# Tuning a minibinder for the RNA polymerase omega subunit

The starting design is a 90-residue minibinder that lays its first and fourth helices against a mostly helical surface on the omega subunit of DNA-directed RNA polymerase from Akkermansia. All structures and binding outcomes here come from computation, not measurement.

Target sequence: MKAELVEQASKIIPEPQMLINVVSRRVAQLNNGRAPLVPTTPHMGNANIALTEIIEGKLVYHTESGSLQEDNQ

Starting binder: SYVNFSKKQKQQLLNLYRLHMMMVPTQKGLRKFLNDFADRVEKGRLSERVLEDLVDKYAKKVPPKDLEDLYIIGALLMLLIEDLVAENNQ

Co-folded model of the target and the binder:
Amino acid sequence: MKAELVEQASKIIPEPQMLINVVSRRVAQLNNGRAPLVPTTPHMGNANIALTEIIEGKLVYHTESGSLQEDNQ
Amino acid sequence: SYVNFSKKQKQQLLNLYRLHMMMVPTQKGLRKFLNDFADRVEKGRLSERVLEDLVDKYAKKVPPKDLEDLYIIGALLMLLIEDLVAENNQ
């Protein structure tokens, strides 16, 4: 597959239904004008932004679970 | 060559189809891809290879601005398919 962001995000939210629910919810927020929590370029779509936010721990890990970085060691 | 998905597994796949349709309300090519995917789920004509071929088919048809979203959606659907295939192999 050519979507490296999905592979990276799946390591953070490994249940595919939950990953897609989080992405879908965040895409809706971004579509409604919520500010991105990561640096963006004009060519980034909202799905790219949402996945990047998940990977960088801006959304899911602040509210639902401990940091993935705690287990990397 | 087709995966034998249970009724519950088909419902999981169709739920993800519906979520993705909500993500791409105006992108006609992506919506056609998703509808073709859902039809294959309903008819039991789906596998990992079939999804790969379907993504490749629509990669030739969608405007360049939609290619990243096509690959993202395809990869998300593939994650569920791989999980369900692993379930069946237990």
């Amino acid at each position: 597959m050519k979507a490296e962001l999905v592979e990276q995000a799946s390591k953070i939210i490994p249940e595919p239904q939950m990953l897609i629910n989080v992405v879908s919810r965040r895409v809706a927020q971004l579509n409604n004008g919520r500010a991105p929590l990561v640096p963006t370029t004009p060519h980034m779509g909202n799905a790219n932004i949402a996945l990047t936010e998940i990977i960088e721990g801006k959304l899911v890990y602040h509210t639902e679970s401990g940091s993935l970085q705690e287990d990397n060691q | 060559s087709y995966v034998n998905f249970s009724k519950k597994q088909k419902q999981q796949l169709l739920n993800l189809y519906r979520l993705h349709m909500m993500m791409v309300p105006t992108q006609k090519g992506l919506r056609k891809f998703l509808n073709d995917f859902a039809d294959r789920v309903e008819k039991g004509r789906l596998s990992e290879r079939v999804l790969e071929d379907l993504v490749d088919k629509y990669a030739k048809k969608v405007p360049p601005k939609d290619l990243e979203d096509l690959y993202i959606i395809g990869a998300l659907l593939m994650l569920l398919i791989e999980d369900l295939v692993a379930e069946n192999n237990q």

On binder helix 4, Ile72, Ala75, Leu76 and Leu79 cover a largely hydrophobic patch that includes target Val6, Pro16, Leu19, Ile20 and Leu51, while binder Glu68 hydrogen-bonds to target Asn48. On helix 1, Gln12, Leu16, His20 and Met23 follow the target helix from Gln17 to Val27. Each candidate makes one binder substitution in the best design so far.

## Candidate 1: Asp83→Val

Asp83→Val is strongly disfavored by the calculation. On helix 4, the aspartate only grazes target Pro16, whereas valine rests against it. Binder Leu79 gains contact with target Ile20, but Met23, Ile72 and Leu76 lose target Ser24, Val6 and Leu19, respectively. The closer local fit may unsettle the wider interface.

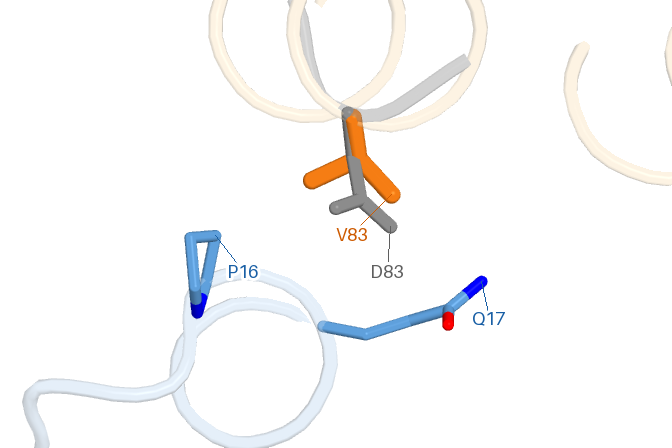
Asp83→Val near target Pro16 and Gln17, with the old binder laid onto the new pose, the old side chain gray, the new one orange and target residues blue. These views use one predicted model apiece and draw its polar contacts as dashes; a bond that most other predictions lack is treated as absent in the text.

## Candidate 2: Leu76→Asn

Leu76→Asn brings a large predicted loss. Leucine nestles among target Val6, Leu19 and Ile20, while the asparagine variant cannot be placed reliably. A polar amide probably finds little here to replace its hydrogen bonds with water.

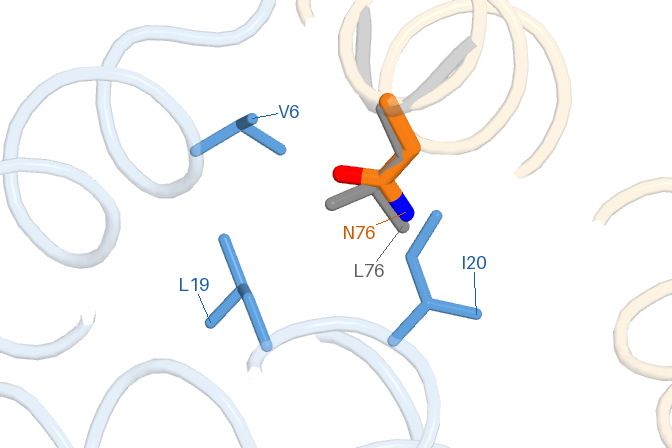
Leu76→Asn, overlaid on the earlier pose, with target Val6, Leu19 and Ile20.

## Candidate 3: Leu79→Glu

Leu79→Glu is predicted to destabilize the complex severely. The leucine lies against target Val6 and Pro16, and with glutamate no trustworthy arrangement emerges. Burying a charge against these nonpolar residues is likely to be costly.

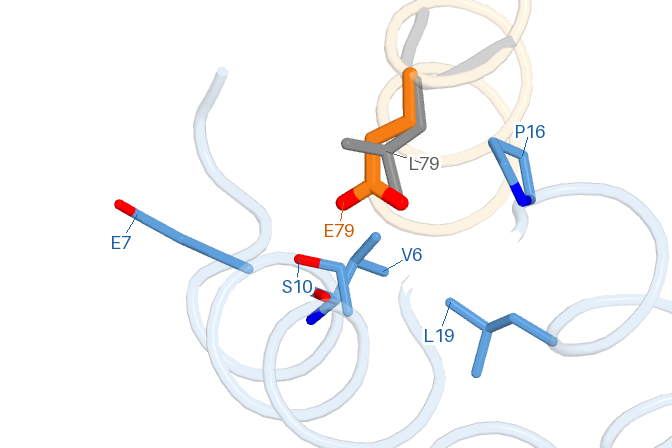
Leu79→Glu, overlaid on the earlier pose, near target Val6, Ser10 and Pro16.

## Candidate 4: Ala75→Phe

With Ala75→Phe, the predicted loss is large. Alanine fits against target Met1 and Val6, but the variant's position on the target is uncertain. The ring may need more room than this spot offers.

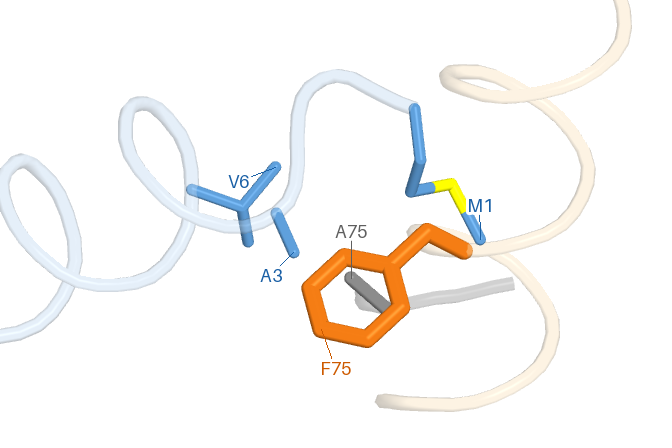
Ala75→Phe beside target Met1, Ala3 and Val6.

## Candidate 5: Leu19→Ala

Leu19→Ala is favored by the calculation and is carried forward. The binder's Leu19, on helix 1, only brushes target Ile20, Asn21 and Ser24, and alanine stays in faint contact with Ile20 and Ser24. These contacts do not explain the gain, though removing poorly used bulk might help the helix settle.

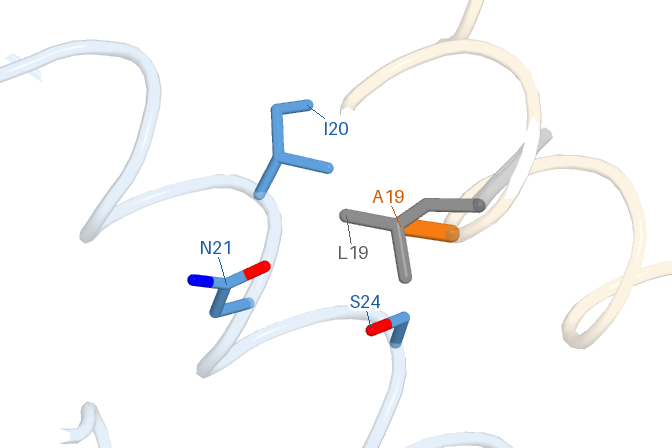
Binder Leu19→Ala opposite target Ile20, Asn21 and Ser24.

## Candidate 6: Leu79→His

Leu79→His gives a predicted loss. In the best design so far, leucine touches target Val6, Ser10 and Pro16. Histidine keeps Ser10 and Pro16, and hydrogen-bonds to Ser10 and the backbone of target Pro14. However, it gives up Val6, and binder Leu76 loses target Ile20. The new bonds apparently fail to repay the lost hydrophobic packing.

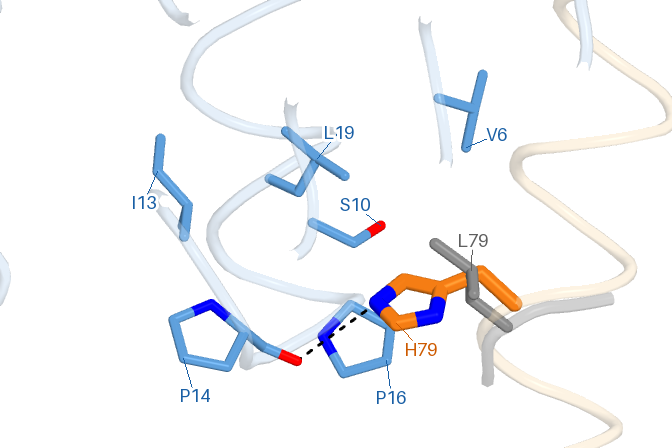
Leu79→His with target Val6, Ser10, Pro14 and Pro16.

## Candidate 7: Asp83→Lys

Asp83→Lys is predicted to stabilize the complex, and joins Ala19 in the best design so far. Both the old and new side chains lean on target Pro16, so packing does not obviously separate them. Charge might: nearby target Glu15 would repel aspartate and attract lysine, an attraction valine could not offer.

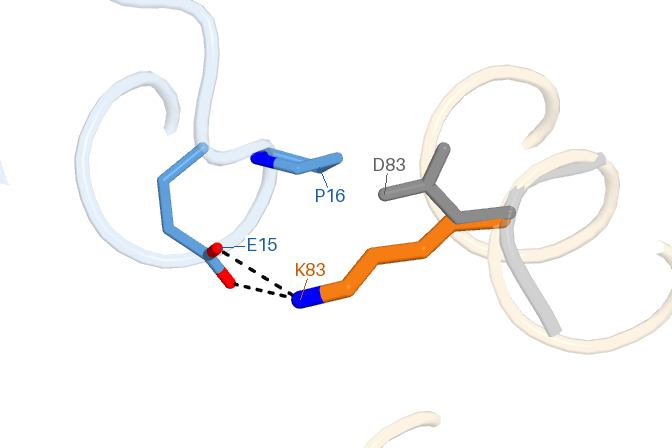
Asp83→Lys next to target Glu15 and Pro16.

## Candidate 8: Tyr71→Val

For Tyr71→Val, the result is a large predicted loss. On helix 4, tyrosine skims target Met1, Lys2 and Ala3, while valine sits more firmly against Met1 and Ala3. The contacts leave this outcome unexplained, although valine's low preference for helices could contribute.

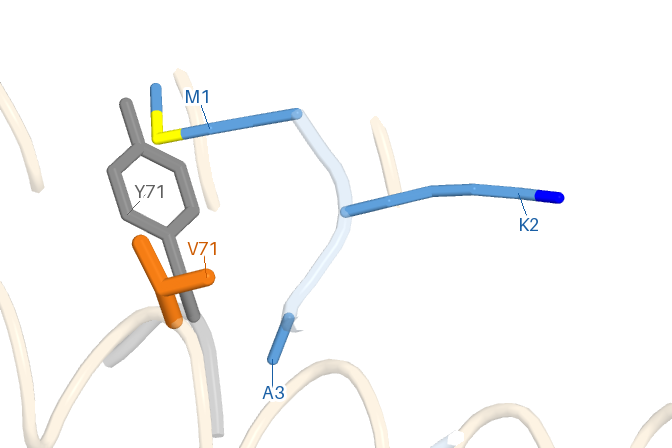
Tyr71→Val beside target Met1, Lys2 and Ala3.

## Candidate 9: Leu76→Val

Leu76→Val is heavily disfavored by the calculation. The shorter side chain keeps target Val6 but no longer reaches target Leu19 or Ile20. Binder Met23, Ile72 and Lys83 also lose target Val23, Asn48 and Pro16, respectively. Being hydrophobic seems insufficient without leucine's reach and shape.

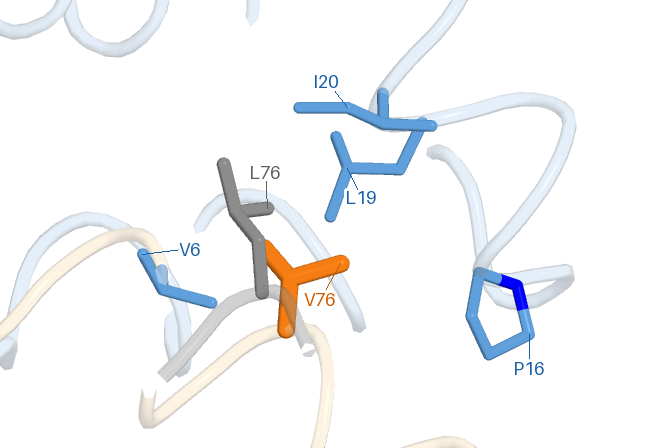
Leu76→Val among target Val6, Pro16, Leu19 and Ile20.

## Candidate 10: Ala75→Thr

Ala75→Thr leaves predicted binding about the same, so alanine stays. Threonine retains target Val6 and adds a hydrogen bond to the backbone of target Ala3. Binder Tyr71 gains packing against target Met1, while Ile72 and Leu79 lose target Asn48 and Val6, respectively. These changes may roughly cancel.

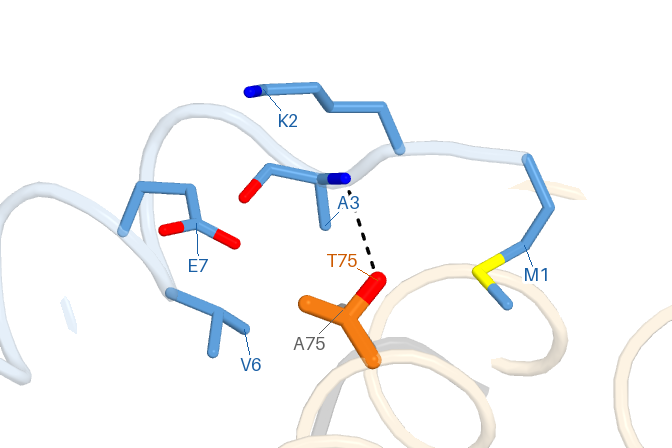
Ala75→Thr near target Met1, Ala3 and Val6.

## Candidate 11: Leu76→Tyr

Leu76→Tyr is predicted to destabilize the complex greatly. Leucine's fit against target Val6, Leu19 and Ile20 gives way to an uncertain placement of the binder. A rigid ring with a polar tip is probably a poor match for this nonpolar site.

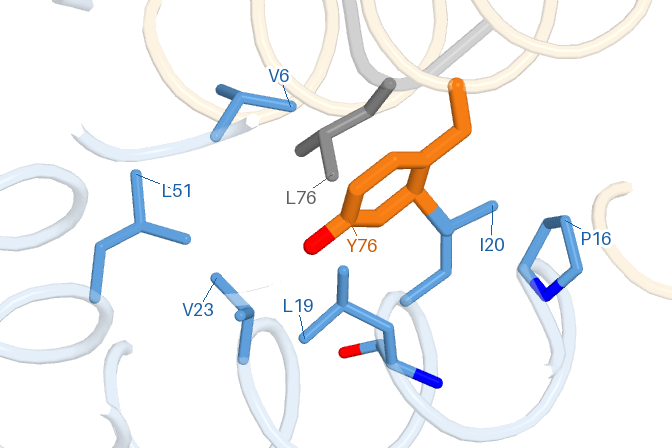
Leu76→Tyr with target Val6, Leu19, Ile20 and Val23.

## Candidate 12: Ala75→Val

Ala75→Val produces a large predicted loss, even though valine keeps target Val6 and adds Ala3. Valine and threonine are similar in size, so bulk alone cannot explain it. A branched side chain may carry a cost here that threonine offsets with its hydrogen bond.

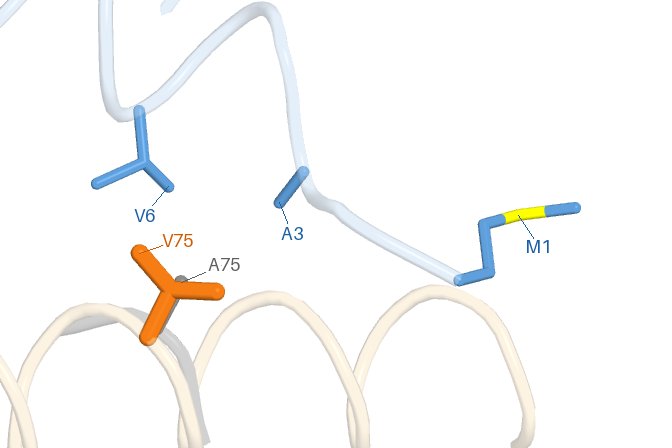
Ala75→Val facing target Met1, Ala3 and Val6.

## Candidate 13: Leu76→Trp

Leu76→Trp is sharply disfavored by the calculation, and no dependable bound arrangement results. Tryptophan offers ample hydrophobic surface, but presumably cannot fit where leucine meets target Val6, Leu19 and Ile20.

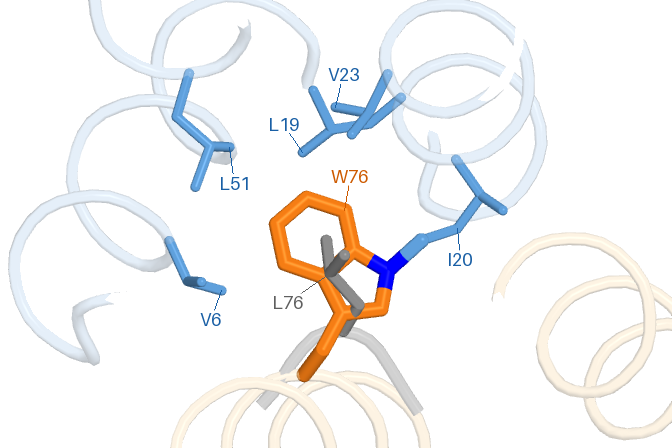
Leu76→Trp amid target Val6, Leu19, Ile20 and Leu51.

## Candidate 14: Leu16→Ala

Leu16→Ala yields a predicted gain and is kept alongside Ala19 and Lys83. On helix 1, leucine touches target Gln17 and Ile20, while alanine retains only Ile20. On helix 4, Ile72 loses target Asn48, but Leu80 now presses against target Pro16 and Ile20. Trimming one helix may let the other sit better.

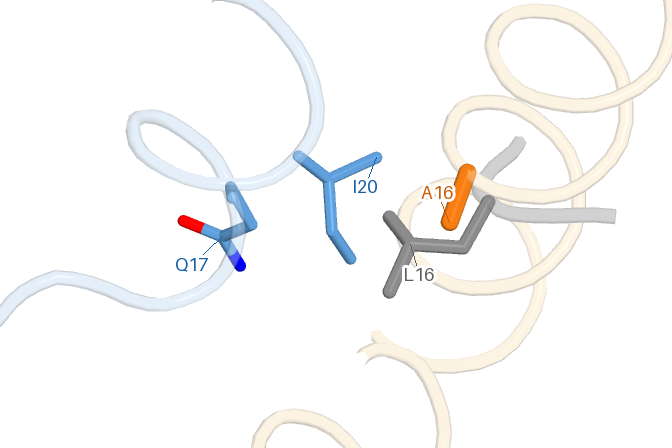
Leu16→Ala beside target Gln17 and Ile20.

## Candidate 15: Ile72→Leu

Ile72→Leu is essentially neutral in the calculation, so isoleucine remains. Both isomers contact target Ala47 and Leu51, and leucine also reaches Asn48. They appear to do much the same hydrophobic job.

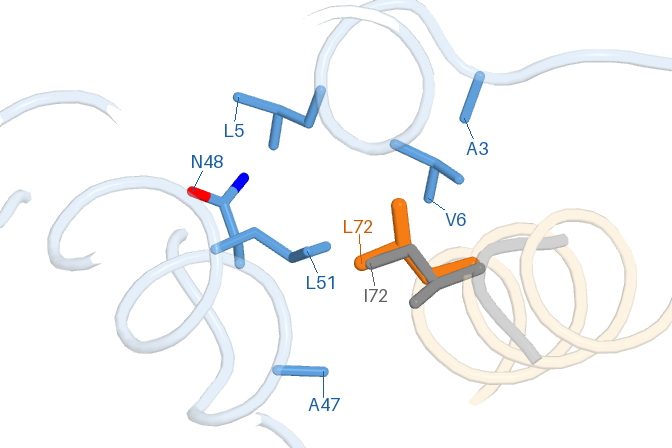
Ile72→Leu near target Ala47, Asn48 and Leu51.

## Candidate 16: Ile72→Phe

With Ile72→Phe, predicted stability is about unchanged, and the substitution is not kept. The ring preserves contact with target Ala47 and Leu51 and adds Leu5, Val6 and Asn48. There seems to be room for it, but the contacts do not show why the extra packing brings no benefit.

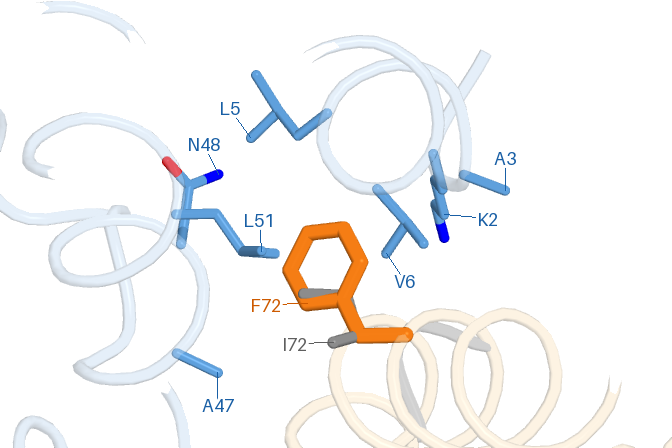
Ile72→Phe with target Leu5, Val6, Ala47, Asn48 and Leu51.

## What this target wants from a binder

The best design overall is candidate 14, which combines Leu16→Ala, Leu19→Ala and Asp83→Lys. It shows a large predicted gain over the start, and its interface is modelled with confidence.

Final binder: SYVNFSKKQKQQLLNAYRAHMMMVPTQKGLRKFLNDFADRVEKGRLSERVLEDLVDKYAKKVPPKDLEDLYIIGALLMLLIEKLVAENNQ

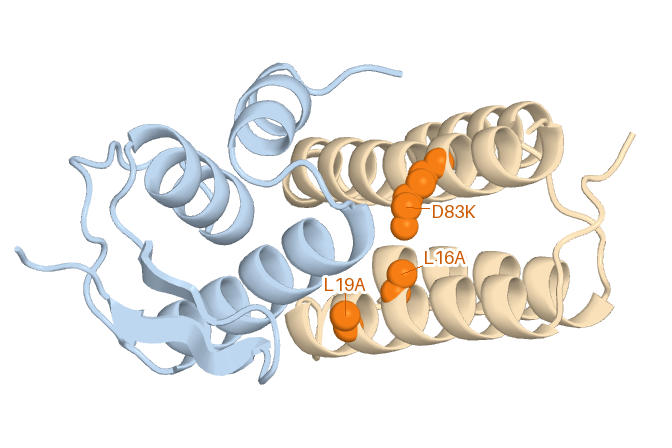
The final complex, with the target pale blue, the binder pale orange and the side chains of Ala16, Ala19 and Lys83 as orange spheres.

The predictions favor a closely fitted hydrophobic face on binder helix 4. Leu76 sits against target Val6, Leu19 and Ile20, and the polar, shorter and aromatic replacements tried there all bring large predicted losses. Leu79 covers target Val6 and Pro16 and is preferred to glutamate or histidine, while Leu80 extends the packing over target Pro16 and Ile20.

On the same helix, position 75 suits alanine and tolerates threonine, but valine and phenylalanine are best avoided. Position 72 accepts isoleucine, leucine or phenylalanine, and position 71 prefers tyrosine to valine. At position 83, valine is disfavored and lysine is favored, forming a salt bridge with target Glu15 in the final model.

Binder His20 rests on target Ile20, Met23 meets target Val23, Ser24, Val27 and Asn31, and Glu68 hydrogen-bonds to target Asn48, though no candidate tests these positions. At binder positions 16 and 19, the predictions favor alanine over leucine, suggesting that this target is best met with small side chains on that stretch of helix 1, beside well-seated leucines on helix 4.